The target is cleavage and polyadenylation specificity factor subunit 5.

Target sequence: MAAQQHQPIAMVHHQLSAVVSVQRTINLYNLEKYTFGKKEAQMEKDTSVAARLLRMKDMYEREGMRRTVDAVLLVHQHNHPHVLLLQIGNTFFKLPGGRLKPGENEVDGLKRKLTKKLAPNYSNYQLDWEVGELLCQWWRPNFETLQYPYIPPHITRPKECKKIFLVQLPERCVFAVPKNLKLLAVPIFDLYDNASQYGPIISSLPQTLGRFNFTYL

Starting nanobody, numbered sequentially along the chain: QVQLVESGGGLVQAGGSLRLSCAASGRTFSIKIMGWFRQAPGKEREFVAAIDRRFGYTYYADSVKGRFTISRDNAKNTVYLQMNSLKPEDTAVYYCAASSPSGVMIDDSDVYDYWGQGTQVTVSS

Folding the sequences together gives this model.
């Protein structure tokens, strides 16, 4: 019994040991430990996907490839991991983050965008964002909606690169949510196989996050 | 869309009990949170209680903890608010509310997409 299971378990243990050697333990704190307030609306520059793509094309002519950085912020409710998402209107979801300035460092830029989007306006309240691992990269090969989690071999001039980082939250902090947006805590299992609701990038997060071991605090 | 219908309000003596019901109809499968707000005359609408539809976890305003219990019957798409040890300050119109997304600010009325018409609860001294 044990010896026979050890042979299949030993092969699985070898592969699990390789997977475990890259796994990280992430502390997740209960959502109730965080405070959420409101702040002035932050309107989107573009009213449609088509308008965004046209503006992206104009900016590409001047600045080249758009670099975007987004954060995965994790909390838990009842020992279930949740991702914090922003909702625009009633149907459009996004990760907190935004576009980097030309030449801007990715981590510095992500901290700047997170502060702009979610930090209270108090001058003496500073959220020191702990930017962790790069989780994934997505590329926009053309001025179109389609994005890929890799650069297709025939694409030499991608139009946008989006990098998504794990950003670890402290045990407690205060968020301020622009009043035209909703901040959501979505269980990661609700994202799985749900690109129709969340799009391909957000719905891919459960697979990407599967390499982490979570401690629920 | 989703429609919410409250019932169970009425007049009751202080110290008494009432059970409110809120039945949801329509495309209810998308509803993640259901809850109750109340509004006394001349006051702002205030959060009372909410329940996570999937996990059944409950949330209460401090003013009602220990006295009110929210529960659900997913088969009937109905939530209940059992109100015990009622006080005159509990007098208000009670509104049922529901939200499709799992908003983090469950005590903020702006998070809720659907609202009932309200049911009057009056607690006599």
């Amino acid at each position: 019994m044990a010896a026979q299971q050890h042979q299949p378990i030993a092969m699985v243990h070898h592969q699990l040991s390789a997977v475990v050697s890259v796994q990280r333990t992430i502390n997740l704190y209960n959502l109730e430990k965080y405070t959420f307030g409101k702040k002035e609306a932050q309107m989107e520059k573009d009213t449609s996907v088509a308008a965004r793509l046209l503006r992206m094309k104009d900016m590409y002519e001047r600045e080249g490839m758009r670099r975007t950085v987004d954060a995965v912020l994790l909390v838990h409710q009842h020992n279930h991991p949740h991702v914090l998402l922003l909702q625009i209107g009633n149907t459009f979801f996004k990760l907190p983050g935004g576009r980097l300035k030309p030449g801007e460092n990715e981590v510095d830029g992500l901290k700047r965008k997170l502060t702009k989007k979610l930090a209270p306006n108090y001058s003496n309240y500073q959220l020191d964002w702990e930017v962790g691992e790069l989780l994934c990269q997505w590329w926009r090969p053309n001025f179109e909606t389609l994005q890929y989690p890799y650069i297709p071999p025939h694409i030499t001039r991608p139009k946008e690169c989006k990098k998504i980082f794990l950003v670890q939250l402290p045990e407690r902090c205060v968020f301020a949510v622009p009043k035209n947006l909703k901040l959501l805590a979505v269980p990661i299992f609700d994202l799985y196989d749900n690109a129709s609701q969340y799009g391909p990038i957000i719905s891919s997060l459960p697979q990407t996050l599967g390499r982490f071991n979570f401690t629920y605090l | 869309q989703v429609q919410l219908v409250e019932s169970g309000g009425g007049l009751v003596q202080a110290g008494g009990s009432l059970r409110l019901s809120c039945a949801a109809s329509g495309r209810t499968f998308s509803i993640k949170i259901m809850g109750w707000f109340r509004q006394a005359p001349g006051k702002e609408r205030e959060f009372v209680a909410a329940i996570d539809r999937r996990f059944g976890y409950t949330y209460y305003a401090d003013s009602v903890k220990g006295r009110f219990t929210i529960s659900r019957d997913n088969a009937k798409n109905t939530v209940y608010l059992q109100m015990n040890s009622l006080k005159p300050e509990d007098t208000a119109v009670y509104y049922c509310a529901a939200s499709s997304p799992s908003g983090v600010m469950i005590d903020d009325s702006d998070v809720y997409d659907y609202w009932g018409q309200g049911t009057q609860v009056t607690v006599s001294s």

Every structure and binding outcome here is a computed prediction rather than an experimental measurement.

Engineered into the starting nanobody, Y59F and V104G are predicted to loosen binding. In the parent, the binder's Tyr59 in CDR2 hydrogen-bonds to the target's Gln77, while Val104 in CDR3 sits against Leu31, Phe36 and Leu183 through Ala185. The pair removes both a hydroxyl and a hydrophobic anchor, and the variant has no reliable pose. Either loss could be responsible.

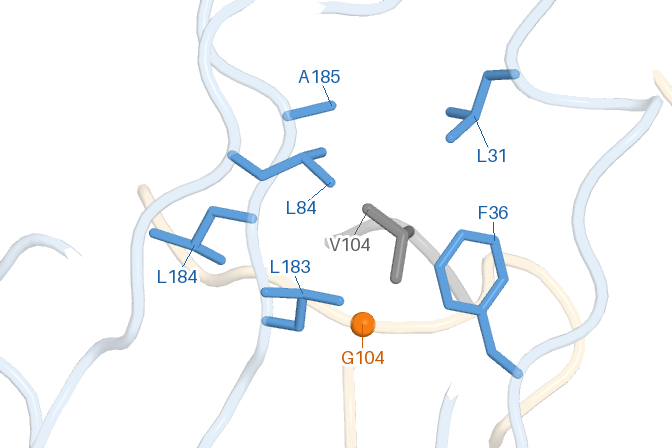
V104G laid onto the parent's pose near Leu31, Phe36 and Leu183 to Ala185, with the old side chain gray, the new one orange and target residues blue. Here and below, any dashes link polar atoms that lie close in one sampled model; the text goes by what most predictions agree on, which may be fewer bonds.

D113Y is expected to weaken binding. The parent's Asp113 in CDR3 forms a salt bridge with the target's Lys182. Tyrosine removes the charge and adds bulk, and either could be the trouble, since the variant can't be placed on the target with confidence.

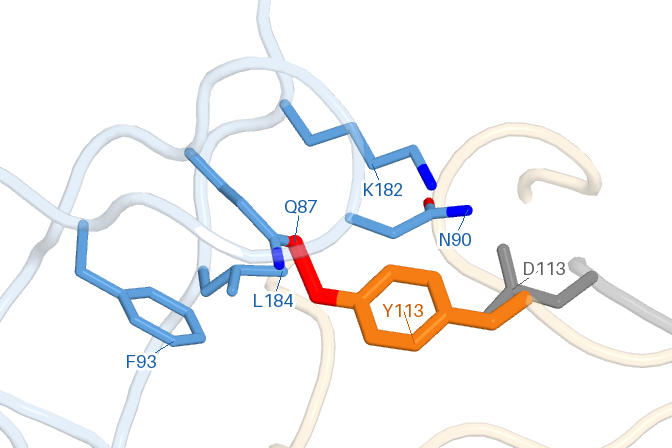
D113Y with the target's Gln87, Asn90, Phe93, Lys182 and Leu184.

If F55L is made, the nanobody should bind worse, according to the prediction. Phe55 in CDR2 rests against the target's His80, Pro187 and Phe189. Leucine is still hydrophobic, but a flat ring may fit better among these cyclic side chains. The variant's pose is uncertain.

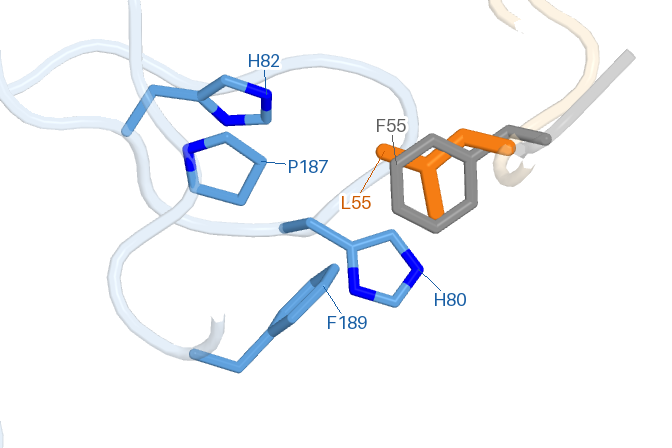
F55L with the target's His80, His82, Pro187 and Phe189.

For the design with P101A and S102Y, we'd expect binding to be much stronger than the parent's. In CDR3, Ala101 touches the target's Leu184 just as proline does. Tyr102 keeps serine's backbone hydrogen bond to Ala185 and adds a ring that lies against Val186, Pro187 and Asp190. The binder's Lys32 also gains a salt bridge to Asp190. The extra buried surface is a plausible explanation, though this design doesn't separate the substitutions. Both go into the new parent.

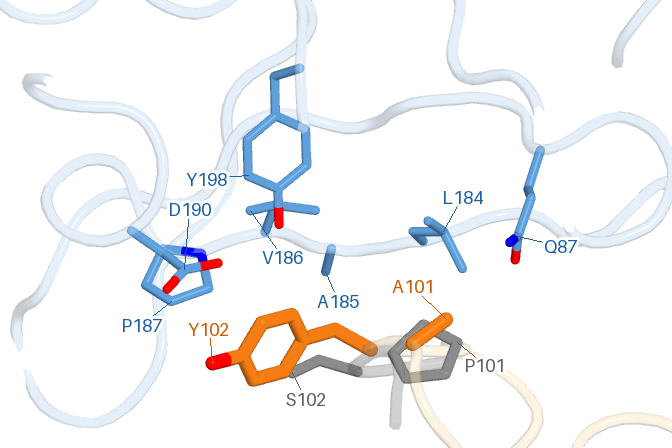
S102Y and P101A with target residues including Leu184 to Pro187 and Asp190.

Predicted binding under V104D and D110E is severely impaired. Val104 normally nestles against the target's Phe36 and Leu183 through Ala185, pairing its backbone with Leu183. In the variant the pose shifts: Asp104 makes a backbone hydrogen bond to Gln77 instead, and Glu110 lacks Asp110's salt bridge to Lys38. CDR2 gains contacts with the target's Tyr192 but loses others with His78 and Pro187. The cost of burying a charge in a greasy site may drive the move, although Glu110 could contribute.

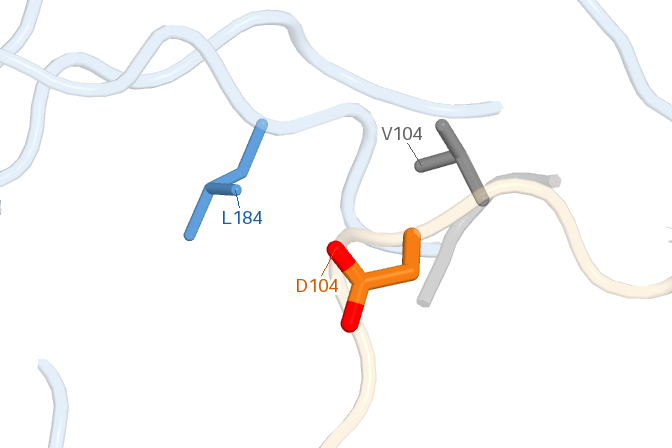
V104D near the target's Leu184, with the old binder laid onto the new pose.

A101L with V104T likely disfavors complex formation by a wide margin. Leucine may crowd the spot where Ala101 meets the target's Leu184, and threonine, though shaped like valine, brings a hydroxyl into the hydrophobic patch by Phe36. No dependable pose emerges to tell these explanations apart.

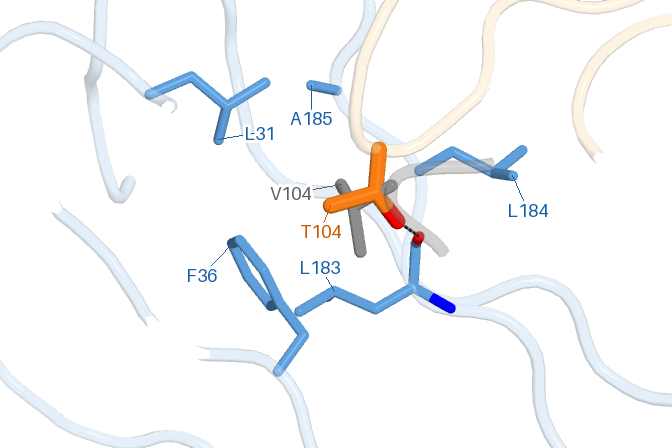
V104T with the target's Leu31, Phe36, Leu183, Leu184 and Ala185.

Introduced together, R54S and F55I are predicted to loosen binding sharply. In CDR2, Ser54 still touches the target's Phe189 but loses arginine's salt bridge to Asp190. Ile55 also stays on Phe189, while trading the Pro187 contact for His80. Losing a charge pair and an aromatic ring at once probably leaves this loop with a poorer grip.

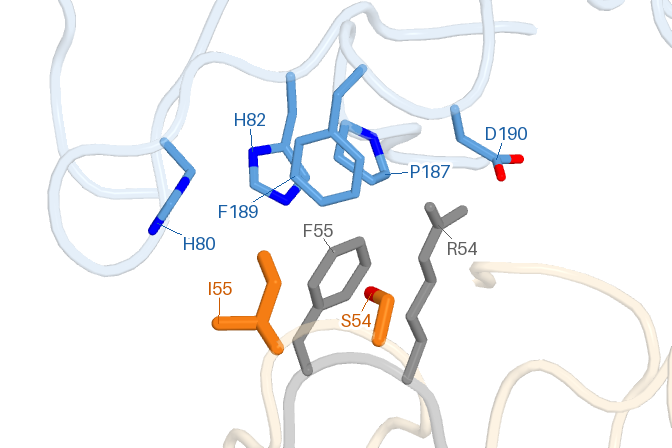
F55I and R54S with the target's His80, His82, Pro187, Phe189 and Asp190.

Y102S is expected to weaken binding greatly. It restores the original serine while keeping Ala101, removing the ring that covers the target's Val186, Pro187 and Asp190, and the pose becomes uncertain. This isolates the tyrosine: Ala101 can't sustain the earlier predicted gain without it.

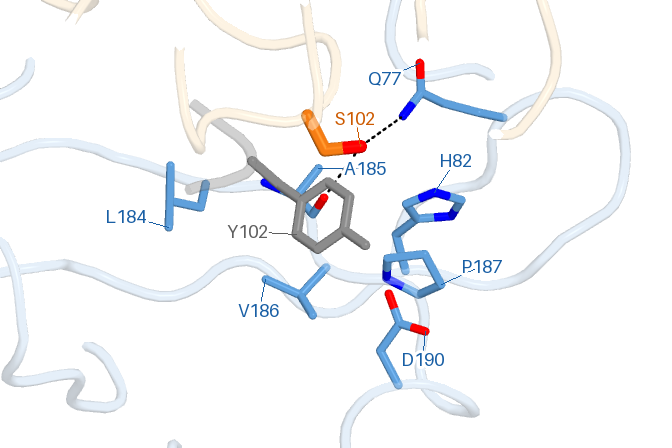
Y102S with target residues including Ala185, Val186, Pro187 and Asp190.

If F55L and V111F are made, the nanobody is predicted to bind worse. Leu55 holds on to the target's Phe189 but loses Pro187. In CDR3, Phe111 only grazes Lys182, as valine does, and the binder's Asp110 picks up a backbone hydrogen bond to that lysine. Since F55L also hurts alone in the starting design, the missing ring is the likelier cause.

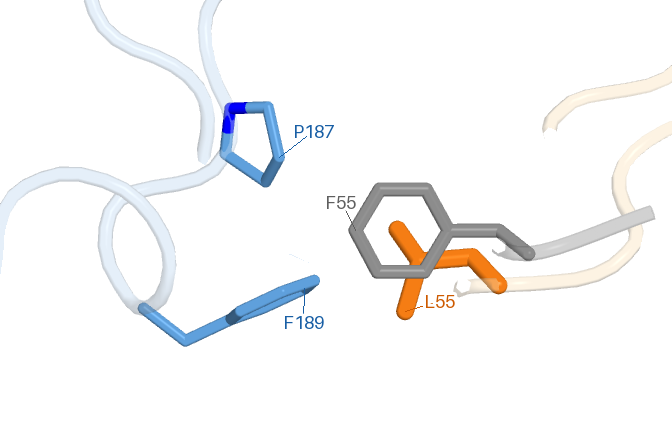
F55L with the target's Pro187 and Phe189.

For the R54W and M105Q variant, we'd expect weaker binding than the parent's. Trp54 stays against the target's Phe189, but the salt bridge to Asp190 becomes a hydrogen bond. In CDR3, Gln105 touches Phe36 and hydrogen-bonds to its backbone, while giving up methionine's contacts with Lys38 and Val177. The new hydrogen bonds apparently don't make up for the lost charge pairing and nonpolar packing.

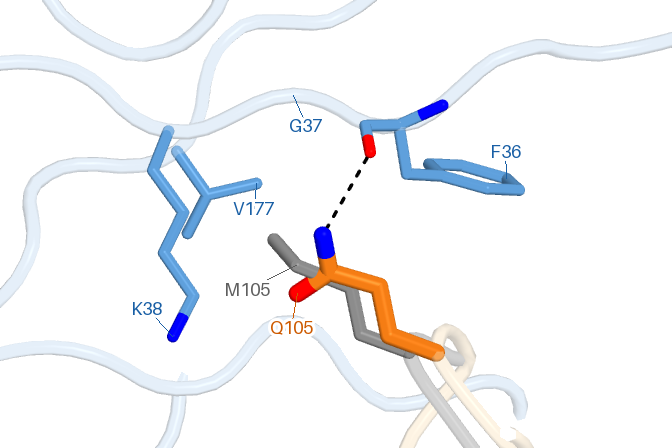
M105Q with the target's Phe36, Gly37, Lys38 and Val177.

Modelled binding under Y102M is heavily impaired. Methionine keeps the backbone hydrogen bond to the target's Ala185, but none of tyrosine's packing against Val186, Pro187 and Asp190. A long hydrophobic side chain is evidently not enough, which suggests that the broad, rigid ring matters.

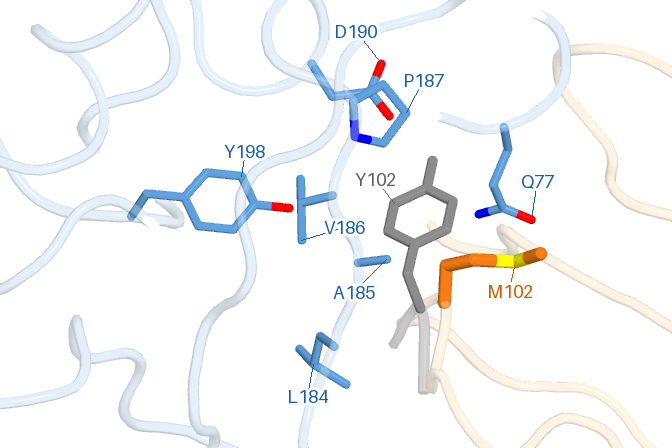
Y102M with target residues including Ala185, Val186, Pro187 and Asp190.

V111E with D113Q likely leaves complex formation about unaffected. Gln113 gives up the salt bridge to the target's Lys182, and both it and Glu111 merely brush that lysine. The bridge may be dispensable, or the nearby glutamate may compensate from a distance. Either way, the earlier D113Y result could owe something to bulk. The parent stays as it is.

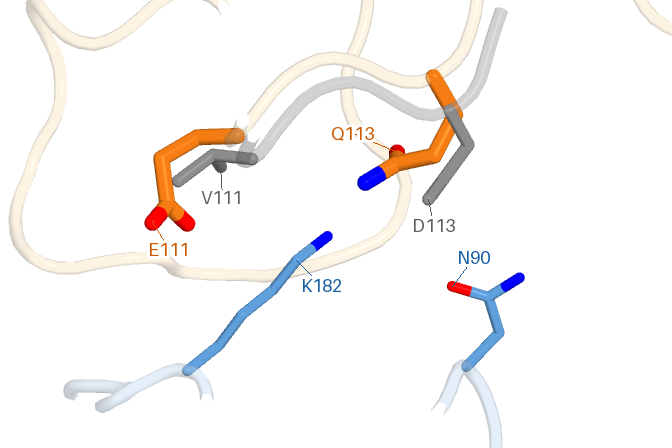
D113Q and V111E with the target's Asn90 and Lys182.

Built into the parent, D52Y and Y57W are predicted to tighten binding. Both lie in CDR2. Asp52 has no lasting contact with the target, whereas Tyr52 hydrogen-bonds to Gln77. Trp57 gives up tyrosine's contacts with Gln77 but keeps His78 and spreads onto His80, His82 and Pro187. The binder's Tyr102 also gains a hydrogen bond to Asp190. The larger rings seem to cover this histidine-rich surface more fully, though neither can be credited alone. Both are carried forward.

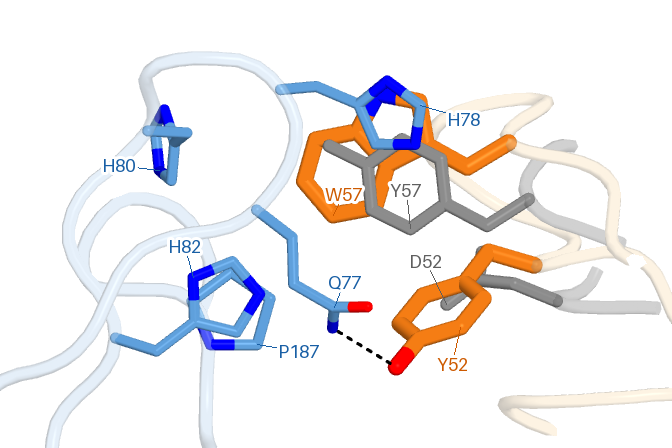
Y57W and D52Y with the target's Gln77, His78, His80, His82 and Pro187.

A101D and D108G are expected to leave binding roughly as is. Asp101 keeps the contact with the target's Leu184 and adds a salt bridge to Lys182. Meanwhile, Gly108 in CDR3 loses aspartate's bridge to Lys38, and the binder's Lys32 loses a hydrogen bond to Gln197. The gains and losses may simply cancel, and neither substitution is kept.

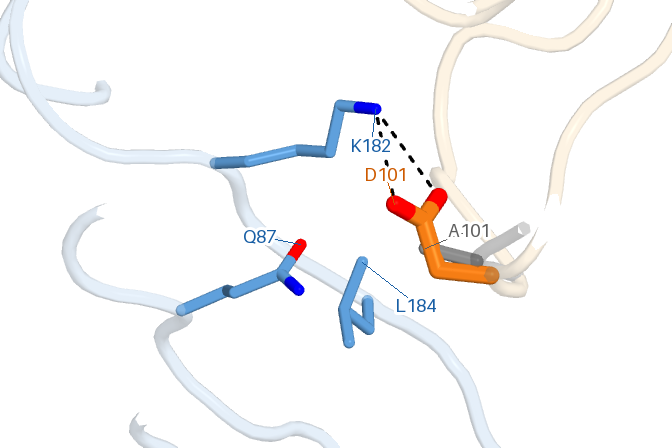
A101D with the target's Gln87, Lys182 and Leu184.

With Y59K and Y102D, the nanobody is predicted to bind far worse. Lys59 drops the hydrogen bond to the target's Gln77 and finds no steady partner. Asp102 retains the Ala185 backbone bond and the Val186 contact, but loses Pro187 and puts a negative charge beside Asp190. The binder's Phe55 also slips off Phe189. Repulsion probably compounds the loss of the ring at 102, though Lys59 may share the blame.

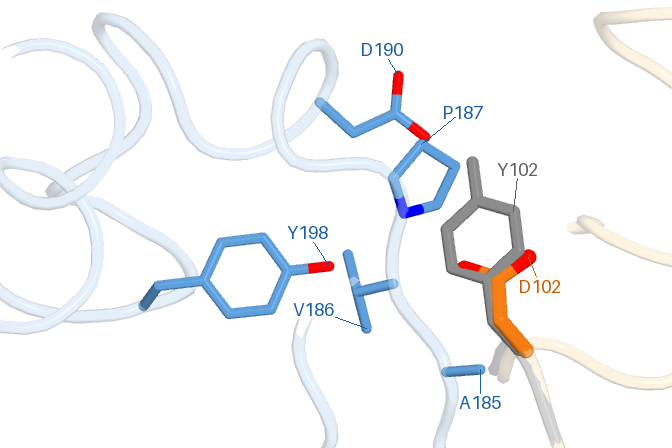
Y102D with the target's Ala185, Val186, Pro187, Asp190 and Tyr198.

For the design with F55P and Y102S, we'd expect much weaker binding than the parent's. It removes both Phe55 and Tyr102 from the target's Pro187, and proline may also distort CDR2. No trustworthy pose results. Y102S alone is very costly in the previous parent, so proline's share is unclear.

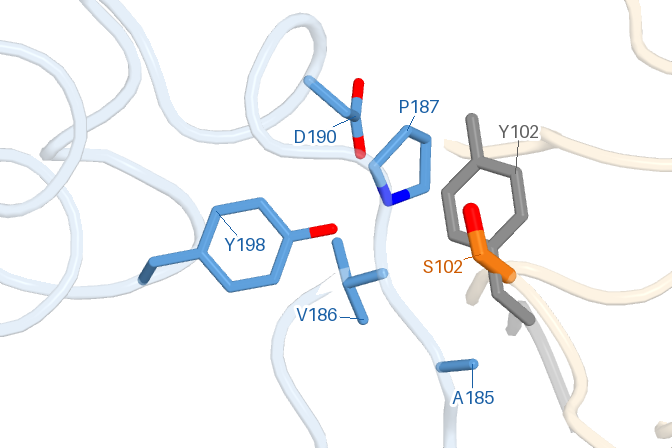
Y102S with the target's Ala185, Val186, Pro187, Asp190 and Tyr198.

Predicted binding under G103I is improved. Gly103 in CDR3 only skims the target's Leu183 and Leu184, and isoleucine does little more, also brushing Lys182. Elsewhere, the binder's Trp57 settles against Gln77 and Val111 gains a backbone hydrogen bond to Lys182, while the hydrogen bonds from Lys32 to Gln197 and Tyr102 to Asp190 disappear. The contacts don't clearly explain the gain. One possibility is that isoleucine stiffens the loop between Tyr102 and Val104. The substitution is kept.

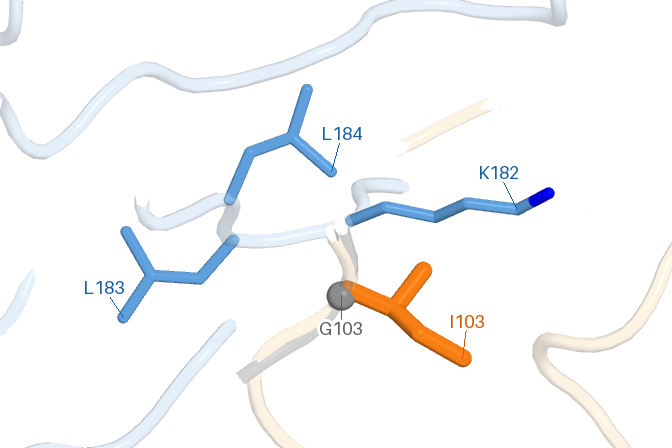
G103I with the target's Lys182, Leu183 and Leu184.

That makes the best design overall the one carrying D52Y, Y57W, P101A, S102Y and G103I. It has a confidently modelled interface and is predicted to bind far better than the starting nanobody.

Final sequence: QVQLVESGGGLVQAGGSLRLSCAASGRTFSIKIMGWFRQAPGKEREFVAAIYRRFGWTYYADSVKGRFTISRDNAKNTVYLQMNSLKPEDTAVYYCAASSAYIVMIDDSDVYDYWGQGTQVTVSS

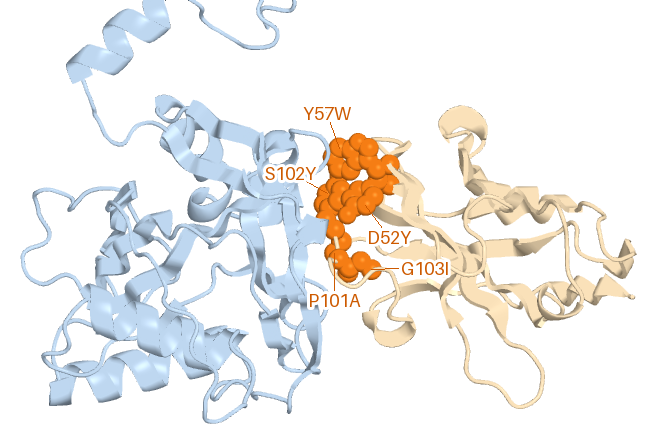
The final complex, with the target pale blue, the binder pale orange and the side chains that differ from the start as orange spheres.

The predictions favor a binder whose CDR3 pairs its backbone with the target's strand at Leu183 and Ala185. The clearest side-chain preference is tyrosine at binder position 102, lying against Val186, Pro187 and Asp190. Serine and methionine fare much worse there, as does a design with aspartate. Isoleucine is favored over glycine at 103. Hydrophobic Val104 and Met105 appear to suit the patch around the target's Phe36, although they are only ever changed alongside other residues.

In CDR2, the predictions favor aromatic rings: Phe55 on the target's Pro187 and Phe189, Trp57 across His78, His80 and His82, and Tyr52 and Tyr59 hydrogen-bonding to Gln77. Arg54 offers a matching charge for Asp190, and both designs that replace it fare worse. The binder's acidic residues facing Lys38 and Lys182 look more negotiable, since Asp108 and Asp113 can each be replaced in a paired change with little predicted effect.

The changes to avoid, on these predictions, are removing the rings at 55 or 102, putting glycine or a polar residue at 104, placing a negative charge beside the target's Asp190, and putting a bulky tyrosine at 113.